# Designing an antibody Fv against a DUF2283 domain-containing protein

The target, a DUF2283 domain-containing protein: MNESIEVTYYIKTLEGLFLTNIPKEPSDATYHASRPREYNGLENVNVDWEKHLVVVIETITHKKYKTVSPSELEVIESD

The starting Fv, with its heavy and light chains each numbered sequentially: VH: EVQLVQSGPELKKPGASVKVSCKASGYTFTDHAINWVRQAPGQGLEWMGWIEVDDGEPTYADDFKGRFVFSLDTSVSTAYLQISSLKAEDTAVYYCERLSETSNWGQGTLVTVSS VL: DIQVTQSPSSLSASVGDRVTITCITSTDVDQFLNWYQQKPGKVPKLLISGGSRLKPGVPSRFSGSGSGTDFTLTISSLQPEDVATYYCLQLGNDYRTFGQGTKVEIK

Folding the sequences together gives this model.
């Protein structure tokens, strides 16, 4: 397998502010204007969801394999 | 209940410095960024930048990189705007704003720069 | 940088008229555009967030529409207390950009 997909999230208000904590209650929520927090899941995040949007982040990792002789690598070059 | 109270008007000469204060109350100061907005007489609103209050990291609009410095004193829930090497074109009302869903503004601070 | 072009720069209309103000952004800002009202001598007031979400206490004659690059503020029936300058603000990136403003007056 040479490809994997991971899903994470940003959470932002309609005003474009990024949630930065995992609030137990909506009044505990904290925000940044930039530098968002990536969330792995939403089930423990207690906000007023009518006032928030979710940005879905798909991270795709593609592995490429290339076999070379040692003399083709910079780190093995001798002089 | 959320209030941002700014320092009073300033009259300065070119080349001087000024420091505008913005004292916040009615909320946890470190939970929200403080935005700075300029309005020259008879002109529109001009975004200057903001400061993240939890760690003090500022972001400046391109036109405000240099002579304009945002700072904080979290012990007194106060944000500051400092302008150095004042020029006549710096004459404006300077607003602080709590970045929130409710958008709370200070009353503005007039800085007048004249020779 | 995202450029914001607001039009018109000013308008004069009669009480009861439908008023339309437009903001166009140079790149897609999704739904992230706010509308502010600034009455003479007052601080700006947030009317609409997210392109269309009317803030509590704002009269229902105000509405916002659009997404992406084209946004509209509409006052369905202009009232005397709506005399103000209106600004849009894009917040689709790590920066913010105000439109230049639209001054609304009563004929």

Every structure here is predicted, and every verdict on binding is computed from those structures rather than measured.

## Heavy CDR-H2 and the loop at target E15

The first variant, heavy E52T + light R53N, is predicted to be harmful relative to the starting design, which serves as the template. Heavy E52, in CDR-H2, lies against target H32 and A33 and hydrogen bonds to the backbone of A33 and to both backbone and side chain of S34. Light R53, in CDR-L2, rests on target L14. The variant cannot be placed reliably on the target. Threonine may be too short to reproduce the glutamate's bonds, but either mutation could be responsible.

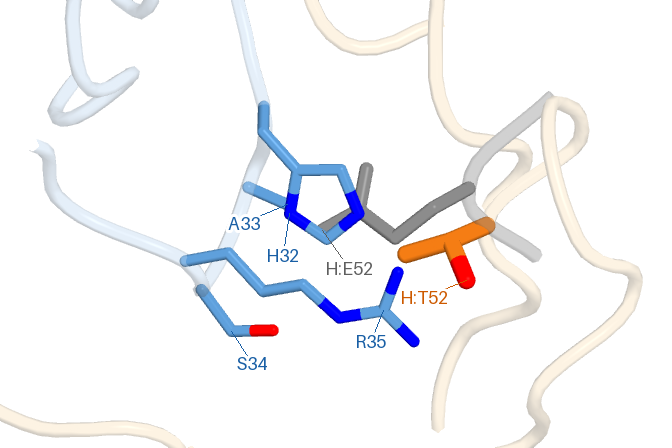
Heavy E52T near target H32, A33, S34 and R35, with the old side chain in gray, the new one in orange and target residues in blue. Each close-up shows one of several predicted models, with close polar atoms joined by dashes; the discussion ignores those that don't recur across predictions.

Heavy S100D, in CDR-H3, is also predicted to be harmful. The serine only grazes target E15 and L17, and with aspartate the binding mode becomes uncertain. A negative charge may be unwelcome between an acidic and a hydrophobic side chain, especially with heavy E101 already close to target E15.

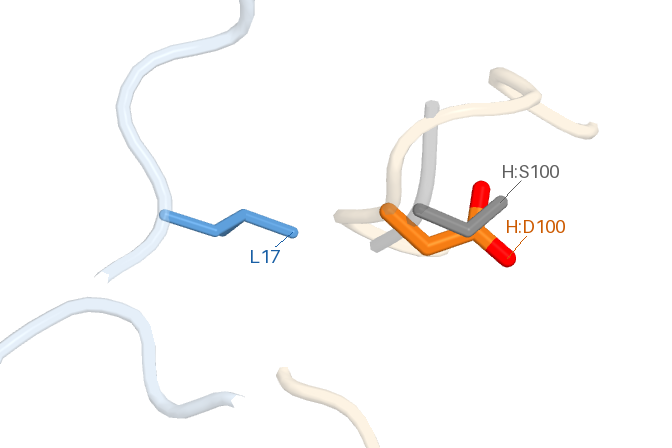
Heavy S100D beside target L17.

For light K55W, in CDR-L2, the prediction is again harmful. The lysine forms a salt bridge with target E15, while the tryptophan variant yields no dependable complex. A bulky, neutral ring cannot balance a carboxylate, so the lost charge pairing is a likely cause. The starting design remains the template.

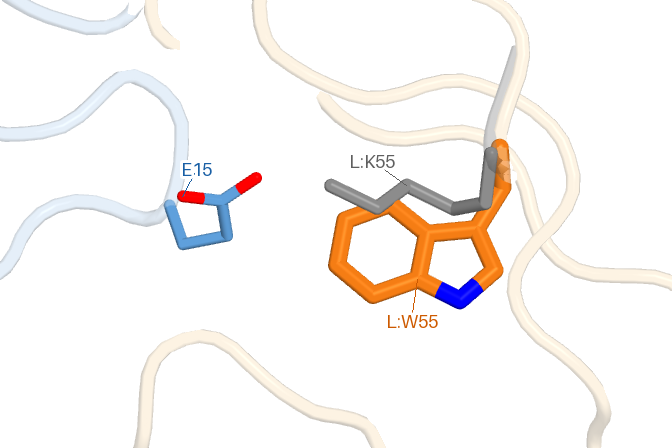
Light K55W beside target E15.

## Heavy position 50 and light CDR-L2

Heavy W50F is predicted to be very helpful. At this CDR-H2 position, tryptophan contacts target A33, whereas phenylalanine lies against both A33 and S34. Elsewhere, heavy H32 gains contact with target Y31. The smaller ring may let this particular template settle more closely on the target, although the contact changes are modest for so large an effect. This variant becomes the template.

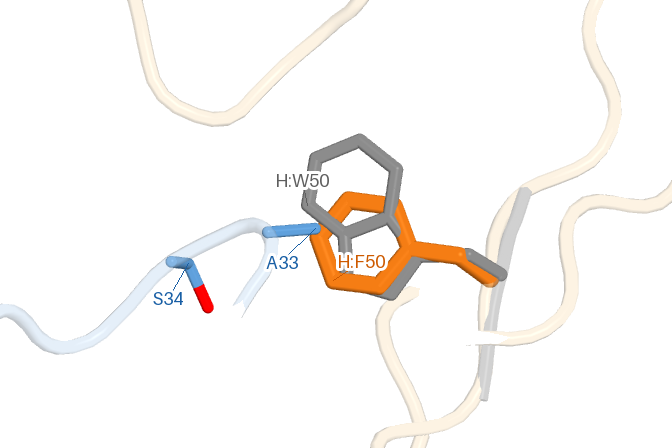
Heavy W50F with target A33 and S34.

Light R53K is predicted to be harmless, with no real gain or loss. Lysine leans on target L14 just as arginine does. Both have a stretch of aliphatic carbons that can cover a leucine, which suggests that arginine's guanidinium group is dispensable. The template keeps R53.

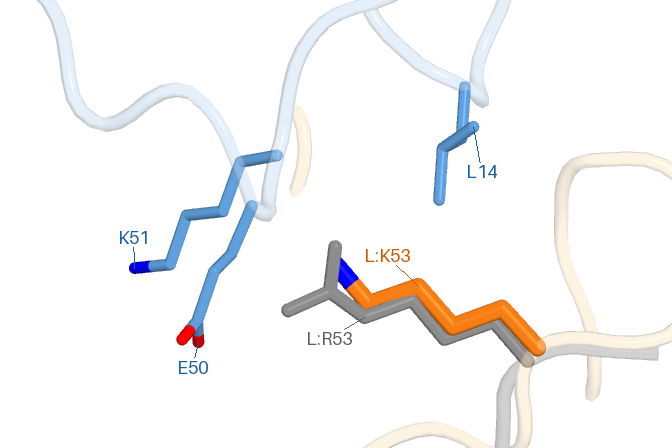
Light R53K with target L14, E50 and K51.

## Heavy CDR-H1 and the two CDR3 loops

The prediction for heavy D31P, in CDR-H1, is strongly harmful. The aspartate sits against target T30, and its backbone hydrogen bonds to the backbone of target Y31. Proline keeps no consistent contact with the target, and heavy L99 loses its contact with target L17 as well. Proline lacks an amide hydrogen and restricts backbone geometry, and either property could disrupt pairing with a target strand.

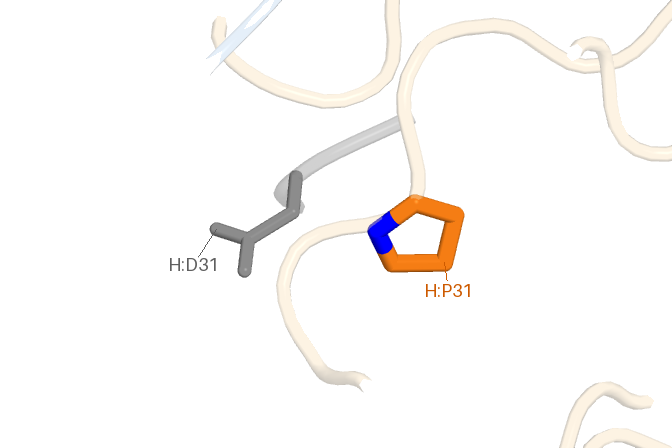
Heavy D31P, with the old binder laid onto the new pose and no target residue close enough to be drawn.

Heavy L99A + light K55G is likewise predicted to be very harmful. In the template, heavy L99 of CDR-H3 makes a hydrophobic contact with target L17, and light K55 pairs with target E15. Alanine offers much less nonpolar surface, glycine offers no charge, and the variant has no well-defined position on the target. Both losses are plausible causes, and their effects cannot be separated.

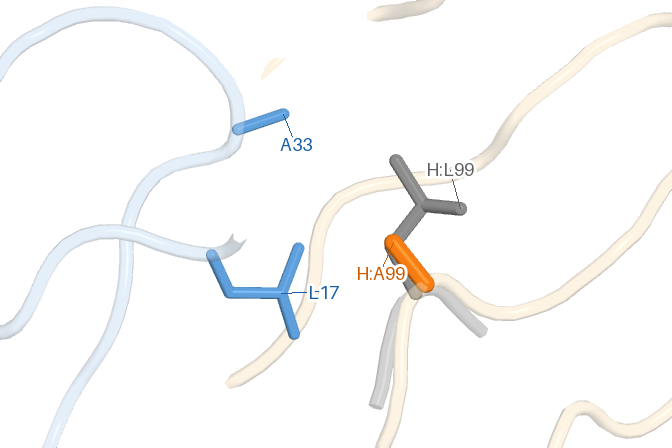
Heavy L99A with target L17 and A33.

Light R96T, in CDR-L3, is predicted to be severely harmful. The arginine makes only glancing contact with target E15, G16, L17 and A33, yet with threonine no reliable complex emerges. Such faint contacts do not explain the size of the loss. The long, positive side chain may complement the nearby glutamate or support the surrounding antibody loops.

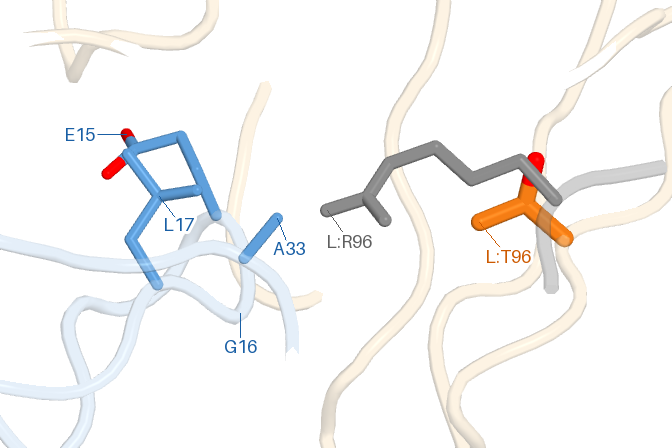
Light R96T with target E15, G16, L17 and A33.

## Aromatic side chains in CDR-H2 and CDR-L1

Heavy F50I is predicted to be highly harmful. Phenylalanine covers target A33 and S34, but the isoleucine variant cannot be positioned with confidence. Since both residues are hydrophobic, shape is the likelier explanation. Isoleucine branches at its beta carbon, placing bulk next to the backbone, and has no flat face to present.

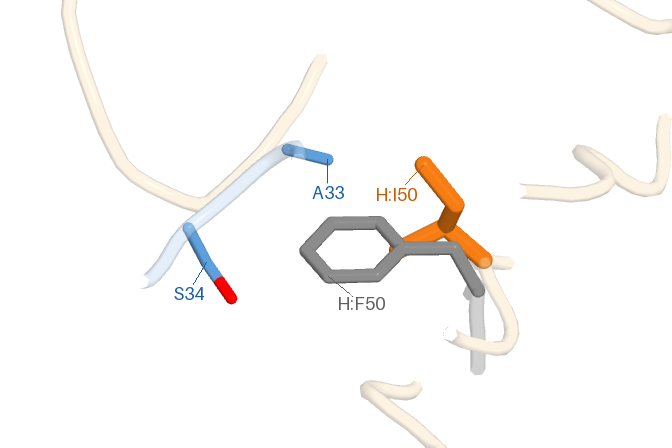
Heavy F50I with target A33 and S34.

Combining heavy E52T + light F32L is also predicted to be very harmful. Heavy E52 supplies the hydrogen bonds to target A33 and S34, while light F32, in CDR-L1, spreads across target K12, L14, G16 and L53. The variant's binding mode is unresolved. Leucine may cover that broad patch less well than a ring does. E52T is common to this variant and the first, which makes it suspect, but neither tests it alone. The template still carries only heavy W50F.

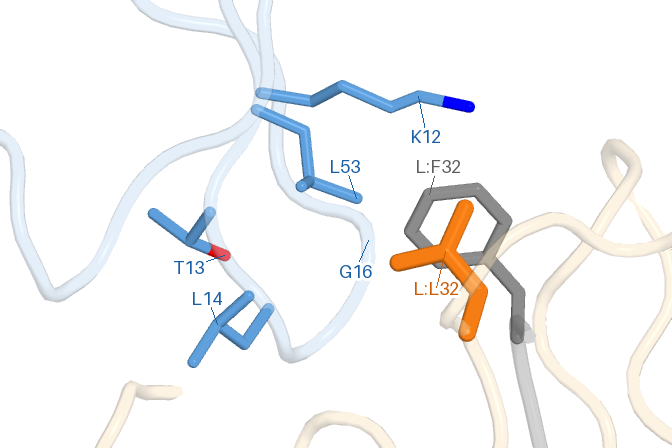
Light F32L with target K12, T13, L14, G16 and L53.

## Along target residues 27 to 35

Heavy D31Q is predicted to be helpful. Glutamine preserves the backbone pairing with target Y31 and the contact with T30. It also lies against target A29 and hydrogen bonds to the backbone of S27, D28 and A29. Glutamine is longer than aspartate, and its amide can donate hydrogen bonds to carbonyl oxygens, which a carboxylate cannot. That reach and donor ability probably explain the gain, and Q31 joins the template.

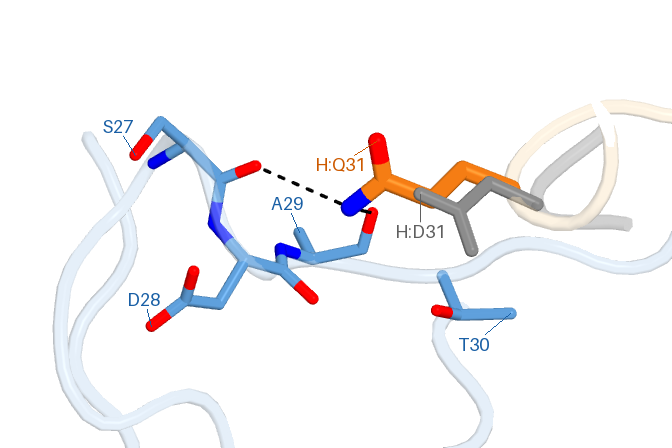
Heavy D31Q with target S27, D28, A29 and T30.

Light D94S, in CDR-L3, is predicted to be harmless but brings no benefit. The aspartate rests against target S34, which the smaller serine only brushes. Neither this contact nor the negative charge appears to contribute much. The template retains D94.

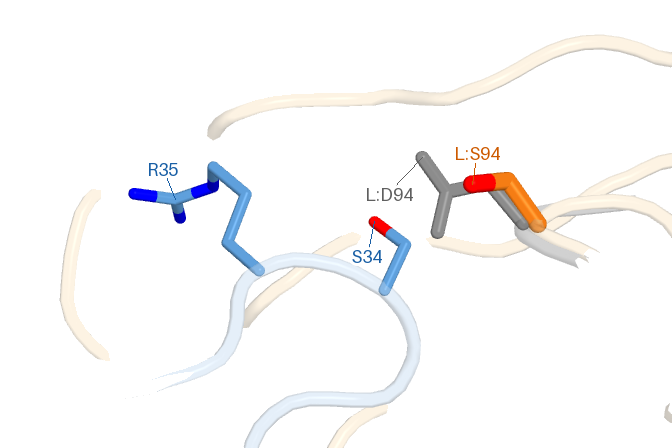
Light D94S with target S34 and R35.

With heavy D55E + heavy S100V, the predicted effect is harmful. In CDR-H2, E55 keeps the aspartate's salt bridge to target R35 and adds contact with target H32. In CDR-H3, V100 stays as marginal to target E15 and L17 as serine is.

The other changes lie further away. Light F32 gains contact with target E15, and light R96 bonds to the backbone of target A33. However, heavy L99 leaves target L17, and light G50 and R53 lose their hydrogen bonds to the backbone of target L14 and E50, respectively. These losses may outweigh the gains, though neither mutation can be singled out. The template is unchanged.

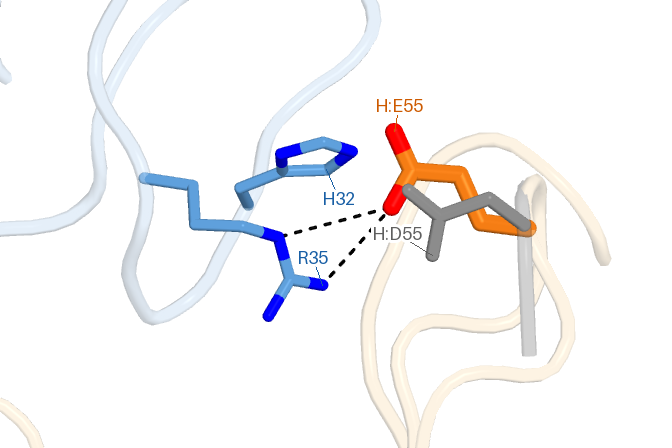
Heavy D55E with target H32 and R35.

## The light chain around target E15 and G16

Light Q31R + light L91A is predicted to be helpful. In CDR-L1, arginine contacts target L53 as glutamine does. In CDR-L3, leucine presses against target E15, whereas alanine only skims target K12, E15 and G16. New hydrogen bonds appear nearby, from light N34 to the backbone of target E15 and from light R96 to the backbone of target G16.

One reading is that the smaller residue at position 91 lets the target loop approach these polar groups. The added positive charge might also suit this acidic target, so the credit belongs to the pair. Both mutations enter the template.

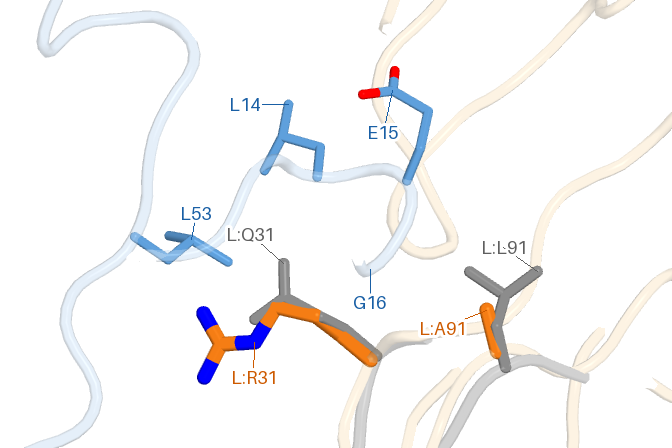
Light L91A and light Q31R with target L14, E15, G16 and L53.

## Contacts at target A33, S34 and L14

The reversion heavy F50W is predicted to be harmless, leaving the design about level with the template. Tryptophan again contacts target A33 and gives up the contact with S34. The contacts do not explain why an exchange that matters so much in the starting design matters so little here. Perhaps the hydrogen bonds acquired since then make the complex less dependent on this position. F50 stays.

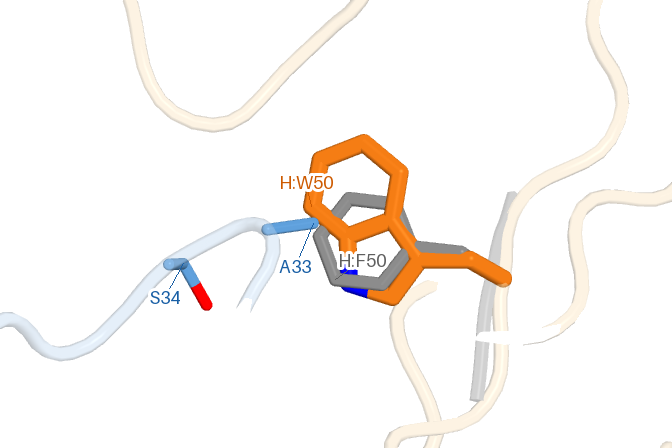
Heavy F50W with target A33 and S34.

For light R53L, the prediction is harmless, with no appreciable change. Leucine maintains the contact with target L14 but cannot make arginine's hydrogen bond to the backbone of target E50. Together with the lysine variant, this suggests that covering L14 is enough, without the charge or that bond. R53 remains in the template.

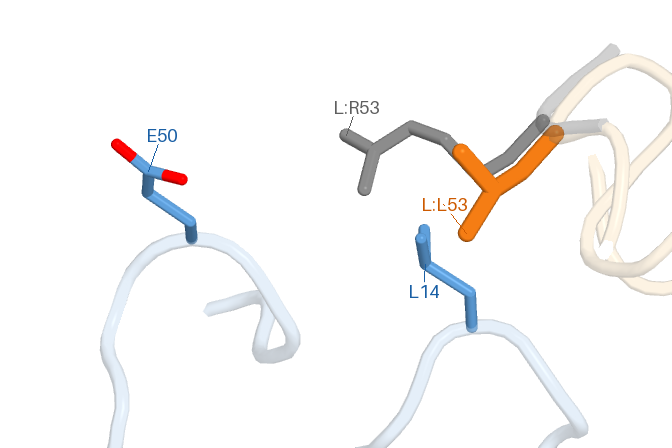
Light R53L with target L14 and E50.

Heavy F50N is predicted to be harmless too, performing much like the template. Asparagine keeps the contact with target A33 and replaces the ring's packing on S34 with a hydrogen bond. Heavy E52 loses its packing on target A33 and its bond to the S34 side chain, but gains a bond to the backbone of target R35. Heavy A33 now touches target A33, heavy D54 reaches target T30, and light F32 loses target L14.

These exchanges seem to cancel, so an aromatic ring is not required in this template, which keeps F50. Unlike isoleucine, all the tolerated residues here are unbranched at the beta carbon and end in a flat group.

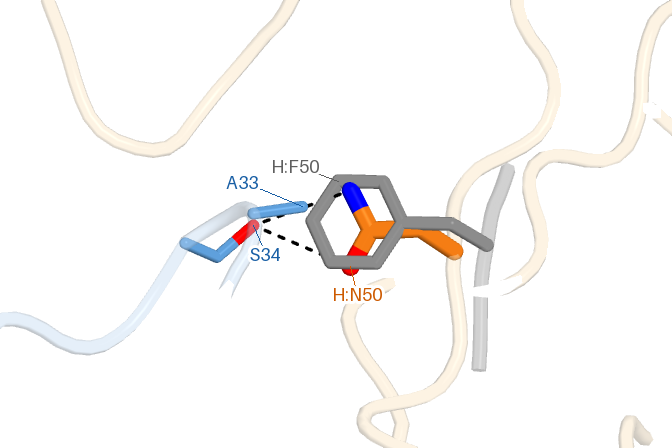
Heavy F50N with target A33 and S34.

## What this target asks of a binder

The best design overall carries heavy D31Q + heavy W50F + light Q31R + light L91A. Its interface is confidently modelled, and its predicted binding is far better than that of the starting design.

Its sequence: VH: EVQLVQSGPELKKPGASVKVSCKASGYTFTQHAINWVRQAPGQGLEWMGFIEVDDGEPTYADDFKGRFVFSLDTSVSTAYLQISSLKAEDTAVYYCERLSETSNWGQGTLVTVSS VL: DIQVTQSPSSLSASVGDRVTITCITSTDVDRFLNWYQQKPGKVPKLLISGGSRLKPGVPSRFSGSGSGTDFTLTISSLQPEDVATYYCLQAGNDYRTFGQGTKVEIK

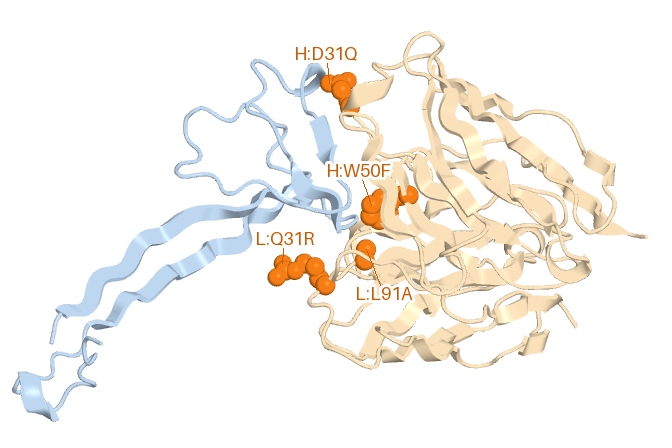
The whole final complex, with the target in pale blue, the binder in pale orange and side chains that differ from the start as orange spheres.

Along target residues 27 to 35, the predictions favor hydrogen bonds to exposed backbone. Heavy position 31 does best with glutamine, which reaches target S27 to A29 while preserving the pairing with Y31. Heavy E52 bonds to target A33 and S34, and heavy D55 balances target R35; both are worth keeping, though neither is tested alone. Heavy position 50 favors phenylalanine, with tryptophan and asparagine comparable once the other mutations are present.

Around target residues 12 to 17, the predictions favor a positive light K55 opposite E15 and a long, basic light R96 near G16. The best design also keeps an aromatic light F32 across the loop and a hydrophobic heavy L99 on target L17, and it pairs a small light A91 with light R31. Light position 53 accepts arginine, lysine or leucine against target L14, and light position 94 tolerates serine.

The predictions argue against proline at heavy 31, isoleucine at heavy 50, aspartate at heavy 100, tryptophan at light 55 and threonine at light 96. They also discourage changing heavy S100 or light R96 merely because their contacts look slight.